Designing a helical minibinder for a ribonuclease P protein

A protein surface crowded with arginine poses a particular chemical problem. Its charged side chains are long, flexible and well solvated, so a binder that covers them has to make up for the water it displaces, while also fitting the uncharged groups between them. The target here is such a surface, on the ribonuclease P protein component of a Planctomycetaceae bacterium.

Target sequence: MTQRFLFRPHQRLRTAADYQLVYDAGFRAGDQTLLVFVRPNGLDWSRLGTSVSRKHGNSVVRHRLKRWIREAFRLQQFDLPVGYDLIVIPRQGNIASQEEVHRALPFVVKRAIKRIPASDQSASSNND

Starting binder, 85 residues: NEEEERERREVREFMSLVRSLVKPLVAELKAAIKNGASKEVIEDIKDSLEFIVEDALELKEEIKNPELQEEILEYMKKIKKIIAQ

Co-folded model of the target and the binder:
Amino acid sequence: MTQRFLFRPHQRLRTAADYQLVYDAGFRAGDQTLLVFVRPNGLDWSRLGTSVSRKHGNSVVRHRLKRWIREAFRLQQFDLPVGYDLIVIPRQGNIASQEEVHRALPFVVKRAIKRIPASDQSASSNND
Amino acid sequence: NEEEERERREVREFMSLVRSLVKPLVAELKAAIKNGASKEVIEDIKDSLEFIVEDALELKEEIKNPELQEEILEYMKKIKKIIAQ
């Protein structure tokens, strides 16, 4: 049912400052397809940012890569941990398909989250 | 010249891609409105169209040829009109 897979503005990582906070935290993982940075955000949902530059290609290539990443997040968001800001960066080695991005995203995200020390997961302690 | 020809080729390829994405999204939006889909579903489809507008704006800012800039802008206006309904 398509109406249950939403990607709304509040699920987007928007500002340069927010991107910098994720990069500065330094929690990351990658495979042959994606590099993902993560940071706990203290929200009840995760936010997705993409980092696709002119090094990846022209406007056509960049739009395709961003769309594949957003669709991968949108369709799998209920299988992903919540409460994280994610920056997803495609590898420059010619991603062949949308399916490749779809398969890679959940594994790389979960591995990146495992790099976060327990002390940095403090958002859950506020419920006490 | 070669830069103008490169820009025309890139704009042509980009517009071909996004038209292929927009057409089914607009059909889905119209069907969703007609069938009384939830506001959340309708807005999500509109957000997918807005993403395309954002990337078109990014391309427009990279293009130097004013005729090509206007072509992109006119298409963005069409999409924004659909989103606004």

All structures and outcomes here come from computer prediction, and none from an assay. Each variant mutates the binder and is compared with the working design, meaning the best one so far.

The opening variant combines p.Phe14Leu and p.Asp47Leu. In the binder's first helix, Phe14 rests against target Ser59 and His63; in the second, Asp47 forms a salt bridge with target Arg8 and touches Pro9. The predicted interaction loses a great deal of strength against the starting design, which stays in place. The variant cannot be placed reliably on the target. An aromatic ring and a charge disappear together, so this result cannot apportion the loss.

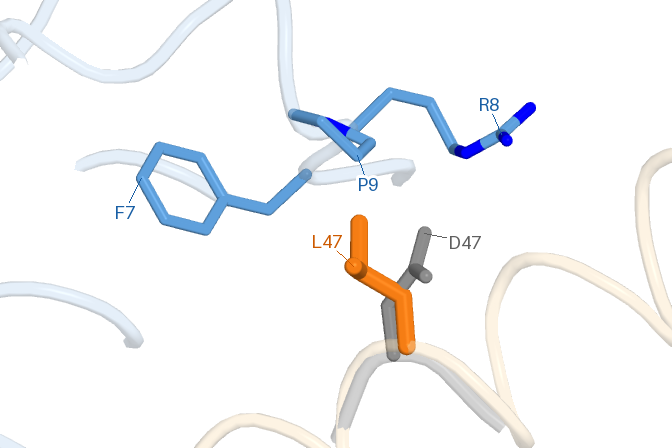
The p.Asp47Leu site near target Phe7, Arg8 and Pro9, with the variant laid onto the earlier design's pose, the old side chain gray, the new one orange and target residues blue. Throughout, dashed lines are the polar contacts of just the one model drawn; the text goes by what most predictions agree on, which may be fewer bonds.

Another pair in the second helix is p.Val41Tyr and p.Phe51Tyr. Val41 has no consistent partner, while Phe51 lies against target Arg70. With both mutations, affinity will probably fall sharply, and neither is kept. Tyr41 reaches target Arg4, and Tyr51 touches target Phe7, Arg12 and Arg70 and hydrogen-bonds to the Phe7 backbone. These added contacts do not explain the loss, and either tyrosine could be responsible.

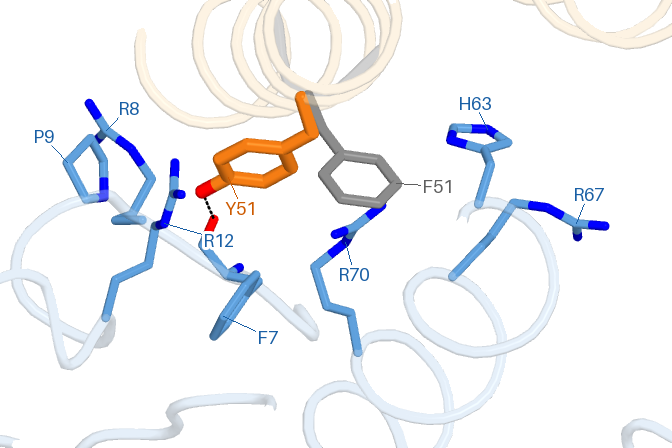
The p.Phe51Tyr site with target Phe7, Arg8, Pro9, Arg12, His63, Arg67 and Arg70.

The mutations p.Glu40Asp and p.Ser48Glu also lie in the second helix, where Glu40 touches target Leu6 and Ser48 makes no regular contact. The predicted effect is favorable for binding, and this variant becomes the working design. Asp40 forms a salt bridge with target Arg8, while Glu48 and the binder's Asp44 both pair with target Arg74. The new ion pairs plausibly outweigh the approach of Glu48 to the like-charged target Glu71, though neither mutation can be credited alone.

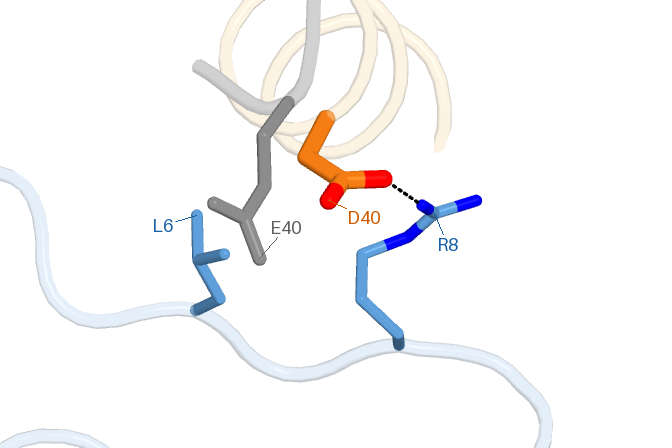
The p.Glu40Asp site with target Leu6 and Arg8.

The mutation p.Asp44Ser replaces a well-connected residue. Asp44 pairs with target Arg4 and Arg74, touches Leu6 and Arg8, and hydrogen-bonds to the Phe7 backbone. The modelled interaction gains strength over the working design, and Ser44 is carried forward. Serine retains only the backbone hydrogen bond. Nearby, binder Val41 and Glu43 settle against target Leu6 and Pro9 respectively, binder Asp47 switches from target Arg8 to Arg12, and binder Glu48 leaves target Glu71 and Arg74. A small neutral side chain may let the helix sit better against this loop without the cost of burying a charge.

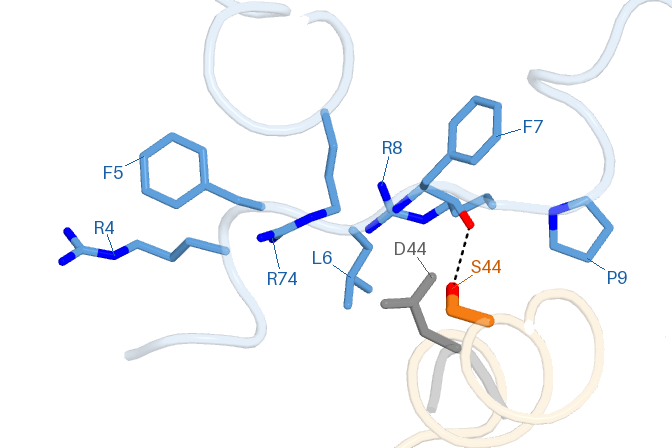
The p.Asp44Ser site with target Arg4, Phe5, Leu6, Phe7, Arg8, Pro9 and Arg74.

In p.Phe51Glu, an acid replaces the ring that now lies against target His63, Lys66 and Arg70. Affinity is expected to decrease, so Phe51 stays. Glu51 forms a salt bridge with target Arg70, which binder Glu48 now touches too, but the other contacts of the ring are gone. The ion pair apparently does not replace a broad, flat surface against these side chains.

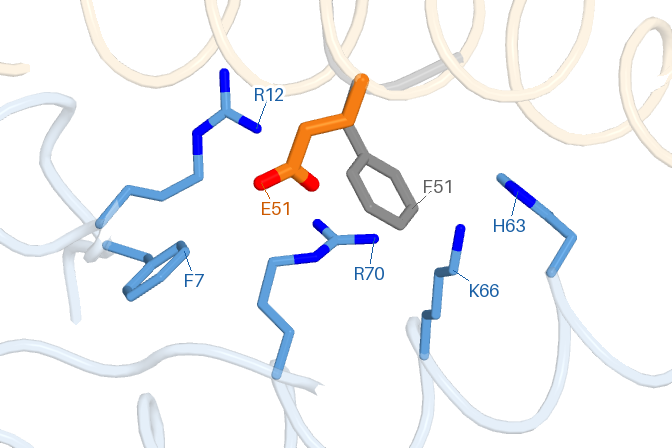
The p.Phe51Glu site with target Phe7, Arg12, His63, Lys66 and Arg70.

The next variant joins p.Phe14Leu with p.Asp40Ser. In the working design, Phe14 touches target Ser59, and Asp40 lies against target Arg8 in a salt bridge. The computed effect is strongly unfavorable for binding, and both mutations are dropped. No dependable bound arrangement emerges. Leu14 is common to this variant and the opening one, which makes it a suspect, but the lost ion pair could also matter.

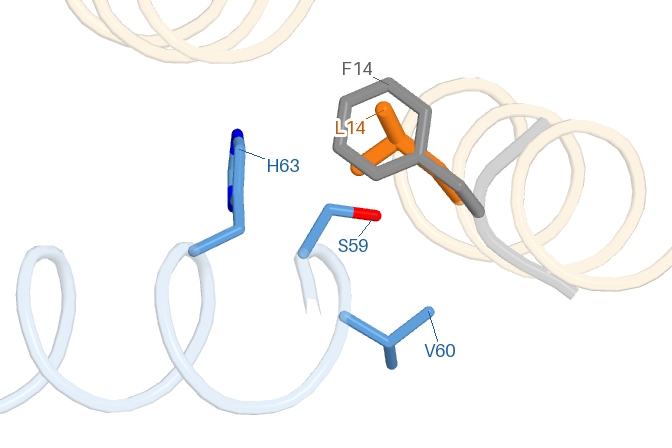
The p.Phe14Leu site with target Ser59, Val60 and His63.

The mutation p.Ile33Leu changes a first-helix residue that has no lasting contact with the target. The predicted interaction keeps about the same strength, and the working design is unchanged. Leu33 also stays clear of the target, so this exchange of hydrophobic isomers presumably goes unnoticed at the interface.

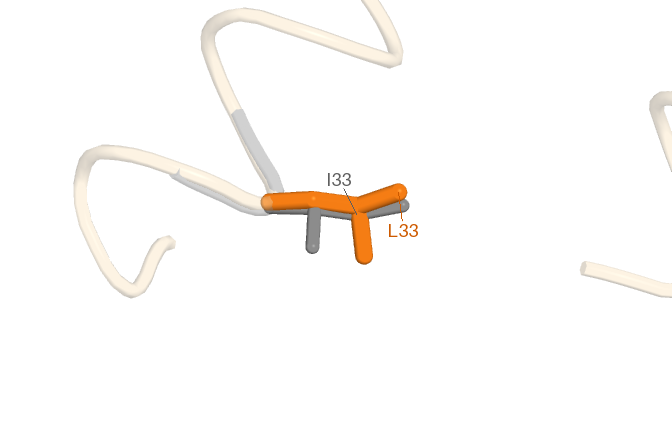
The p.Ile33Leu site, with no target residue close enough to draw.

With p.Phe14Arg, a long cationic side chain replaces the ring beside target Ser59. Affinity will probably drop steeply, and Phe14 is retained. The prediction finds no convincing placement for this binder. Losing the ring may be enough to cause that, and a positive charge facing a basic target could add repulsion.

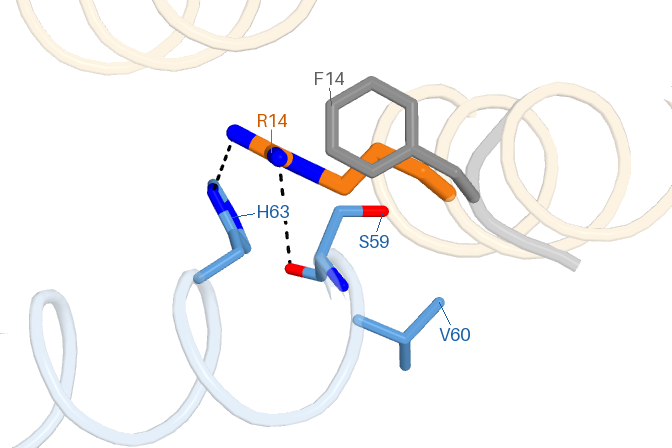
The p.Phe14Arg site with target Ser59, Val60 and His63.

The mutation p.Glu10Met alters a first-helix residue that touches target Asn58 and hydrogen-bonds to both the backbone and side chain of Ser59. Its predicted effect is unfavorable for binding, so it is set aside. Met10 only grazes target Ser59, and binder Glu48 again approaches target Glu71. The likely cause is the loss of a carboxylate that accepts hydrogen bonds where the target's loop enters a helix, a role methionine fills poorly.

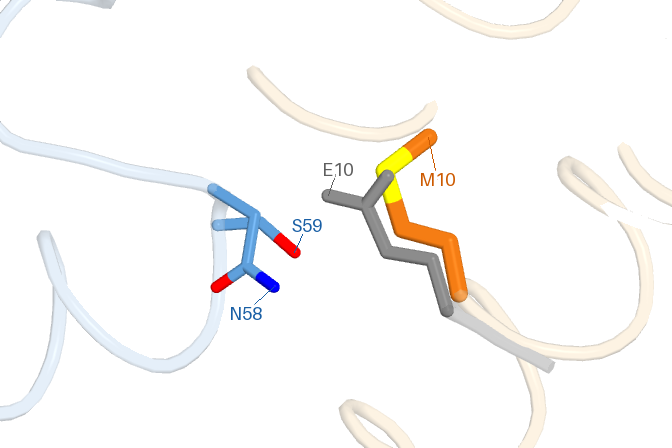
The p.Glu10Met site with target Asn58 and Ser59.

In p.Val41Thr, a hydroxyl replaces one methyl of the valine resting on target Leu6. The modelled interaction holds roughly the strength of the working design, which keeps Val41. Thr41 just brushes target Arg4 and Leu6, suggesting that close hydrophobic contact contributes little at this edge.

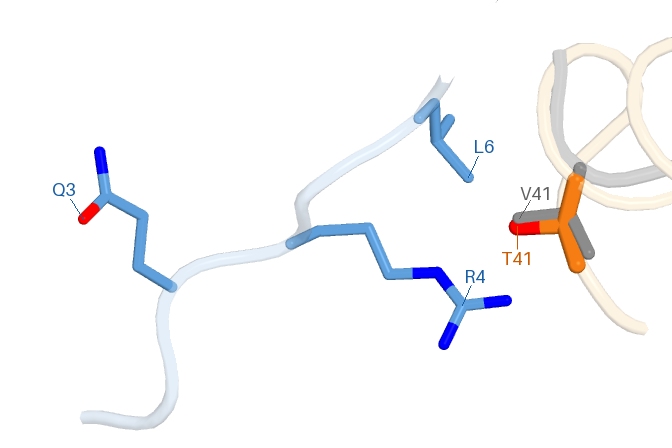
The p.Val41Thr site with target Gln3, Arg4 and Leu6.

The mutation p.Phe51His puts a smaller, polar ring where phenylalanine meets target His63, Lys66 and Arg70. Affinity will probably stay put, and the mutation is not adopted. His51 lies against target Arg12 and Arg70 and hydrogen-bonds to Arg12, while binder Leu21 gains contact with target His63. Taken with the glutamate result, this suggests that a flat ring matters more here than strong hydrophobicity.

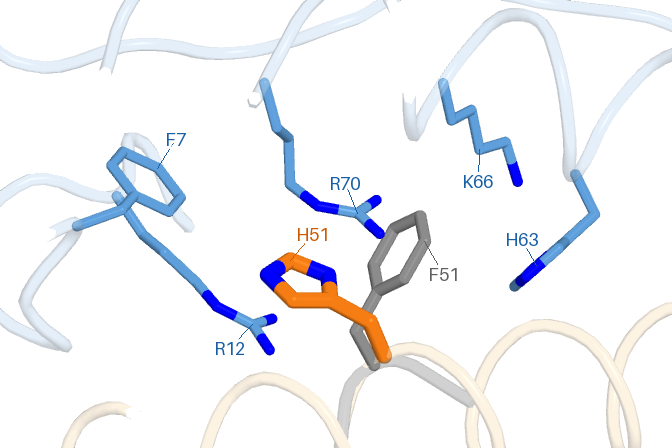
The p.Phe51His site with target Phe7, Arg12, His63, Lys66 and Arg70.

The mutation p.Glu62Asp shortens a second-helix acid that touches target Arg54 and pairs with Arg62. The computed effect is neutral for binding, and the binder keeps Glu62. Asp62 forms salt bridges with both target arginines, whose flexibility probably accommodates either length of acid.

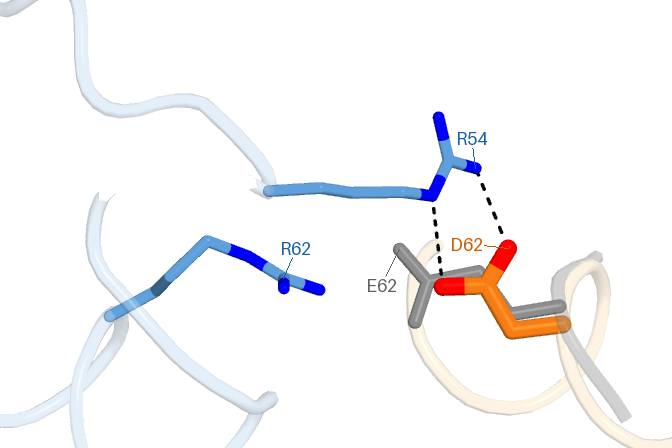
The p.Glu62Asp site with target Arg54 and Arg62.

Made alone, p.Phe14Leu exchanges the ring next to target Ser59 for a branched aliphatic group. The predicted interaction is far weaker than that of the working design, and the variant is discarded. Again there is no trustworthy placement on the target. This mutation by itself could therefore account for both earlier losses involving Leu14. Since arginine fares similarly, the ring's shape seems important, whether for meeting the target or for holding the binder's helices in position.

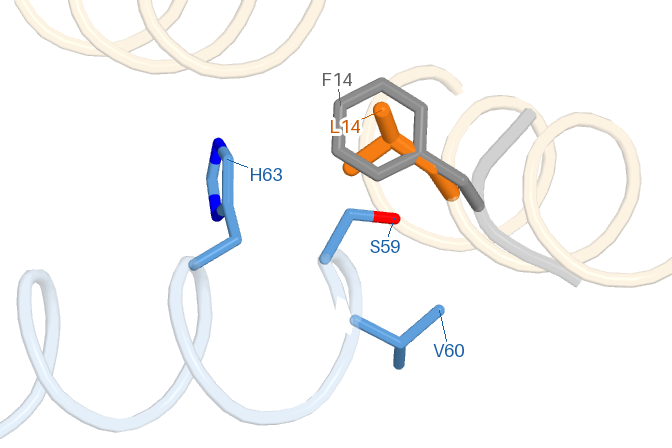
The single p.Phe14Leu mutation with target Ser59, Val60 and His63.

The mutation p.Glu13Arg reverses the charge of a first-helix residue in light contact with target Asn58 and Val60. Affinity is expected to decline, so Glu13 remains. Arg13 only skims target Val60; binder Leu17 gains contact with that valine, and binder Glu10 loses contact with target Asn58. Even a peripheral positive charge may weaken attraction to this basic surface or unsettle its neighbors.

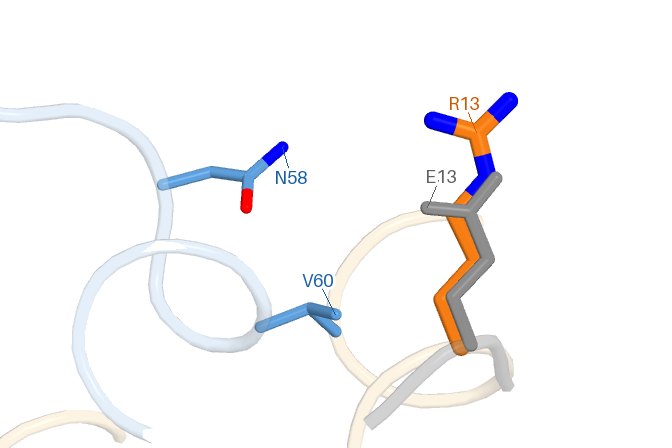
The p.Glu13Arg site with target Asn58 and Val60.

The mutation p.Asp55Tyr replaces a second-helix acid that lies against target His63, hydrogen-bonds to it and pairs with Lys66. The predicted effect is highly unfavorable for binding, and Asp55 stays. The complex can no longer be modelled with confidence. Tyrosine cannot supply the salt bridge and is probably too bulky for the space the short carboxylate occupies.

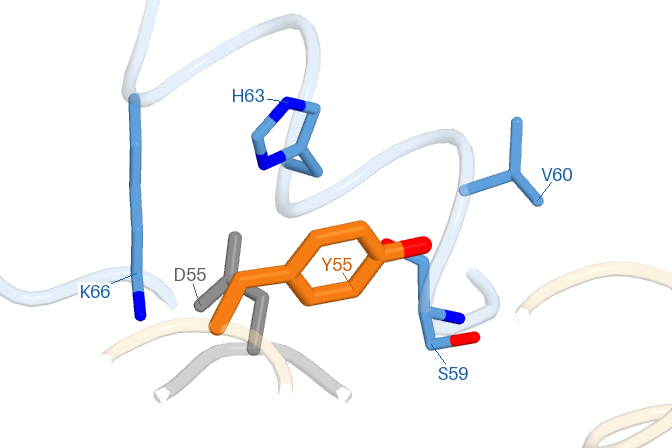
The p.Asp55Tyr site with target Ser59, Val60, His63 and Lys66.

In p.Leu59Ile, the branch point moves in a second-helix side chain that rests against target Ser59. The computed interaction loses much of its strength, so the working design keeps leucine. Ile59 still touches the serine, but contacts shift elsewhere. Binder Phe14 gains target Val60 and His63, and binder Glu48 pairs with target Arg67, while binder Glu10, Val41 and Glu43 lose target Asn58, Leu6 and Pro9 respectively. Branching next to the backbone may alter how the helix sits, although the contacts do not explain so large a loss.

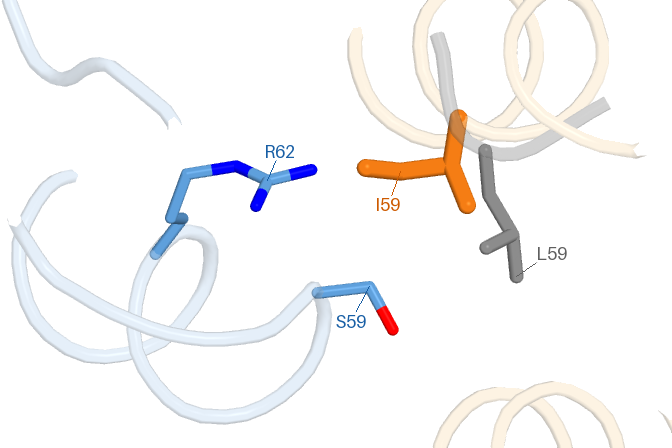
The p.Leu59Ile site with target Ser59 and Arg62.

The mutation p.Leu17Tyr enlarges a first-helix residue lying against target His63. Affinity will probably decrease, and Leu17 is kept. Tyr17 spreads across target Val60, His63 and Arg64. However, binder Glu10 leaves target Asn58, binder Glu43 and Asp47 leave target Pro9, and binder Glu48 nears target Glu71. The larger ring may gain its local contacts by levering the binder away elsewhere.

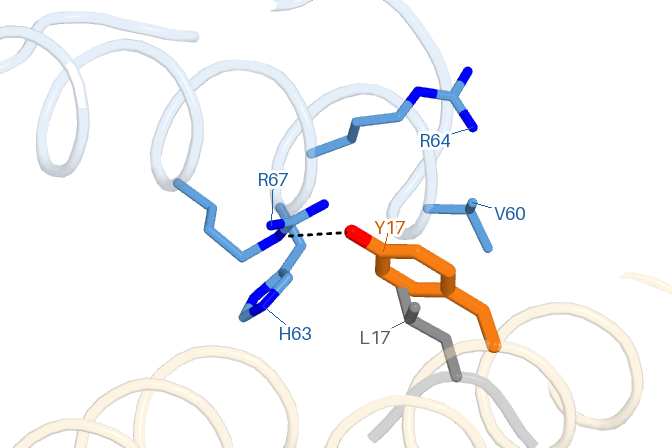
The p.Leu17Tyr site with target Val60, His63, Arg64 and Arg67.

The mutation p.Leu21Glu puts an acid in the first helix, where leucine touches target Arg67. The predicted effect is favorable for binding, and this variant becomes the working design. Glu21 forms a salt bridge with target Arg67 and both touches and hydrogen-bonds to His63. Binder Phe14 and Val18 also gain contact with that histidine. Glutamate seems to suit both polar partners better than leucine does, enough to offset the renewed approach of binder Glu48 to target Glu71.

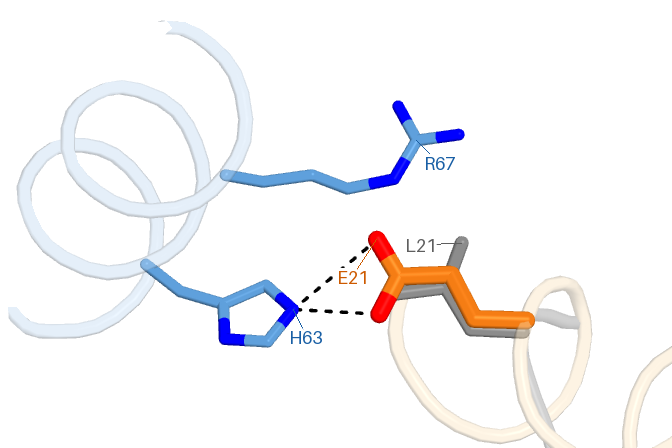
The p.Leu21Glu site with target His63 and Arg67.

That variant is the best design overall, carrying p.Leu21Glu, p.Glu40Asp, p.Asp44Ser and p.Ser48Glu. Its interface is modelled with confidence, and its predicted binding is far stronger than that of the starting design.

Final binder: NEEEERERREVREFMSLVRSEVKPLVAELKAAIKNGASKDVIESIKDELEFIVEDALELKEEIKNPELQEEILEYMKKIKKIIAQ

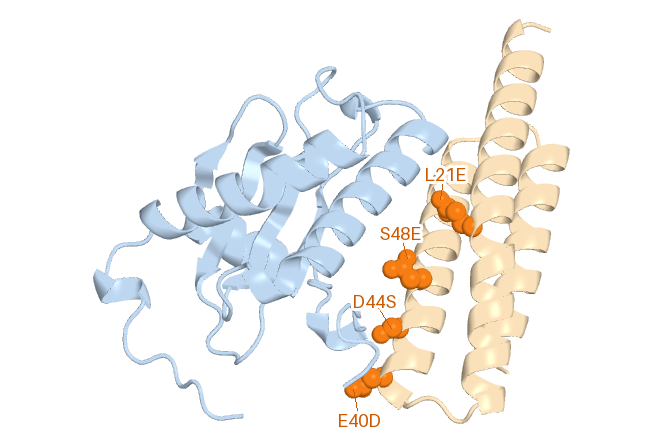
The whole final complex, with the target pale blue, the binder pale orange and side chains that differ from the start as orange spheres.

The predictions favor an acidic binder with a closely fitted patch against the target's helix from Ser59 to Arg67. On the binder, that patch calls for phenylalanine at 14, leucine at 17 and 59, and a ring at 51, either phenylalanine or histidine. It also calls for binder carboxylates with specific partners: Glu10 at target Ser59, Glu21 at target His63 and Arg67, and Asp55 at target His63 and Lys66. Either acid serves at binder position 62.

Along the target's loop from Leu6 to Arg14, the predictions favor a small, neutral hydrogen-bonding serine at binder position 44, flanked by acids that reach the arginines. Binder Asp40 and Glu48 are supported only as a pair, while conservative changes at 33 and 41 make little difference. The changes to avoid are arginine at binder positions 13 or 14, loss of the ring at 14, methionine at 10, tyrosine at 17 or 55, and isoleucine at 59. A new salt bridge or a wider contact is not enough by itself, and appears to help only when the rest of the interface still fits.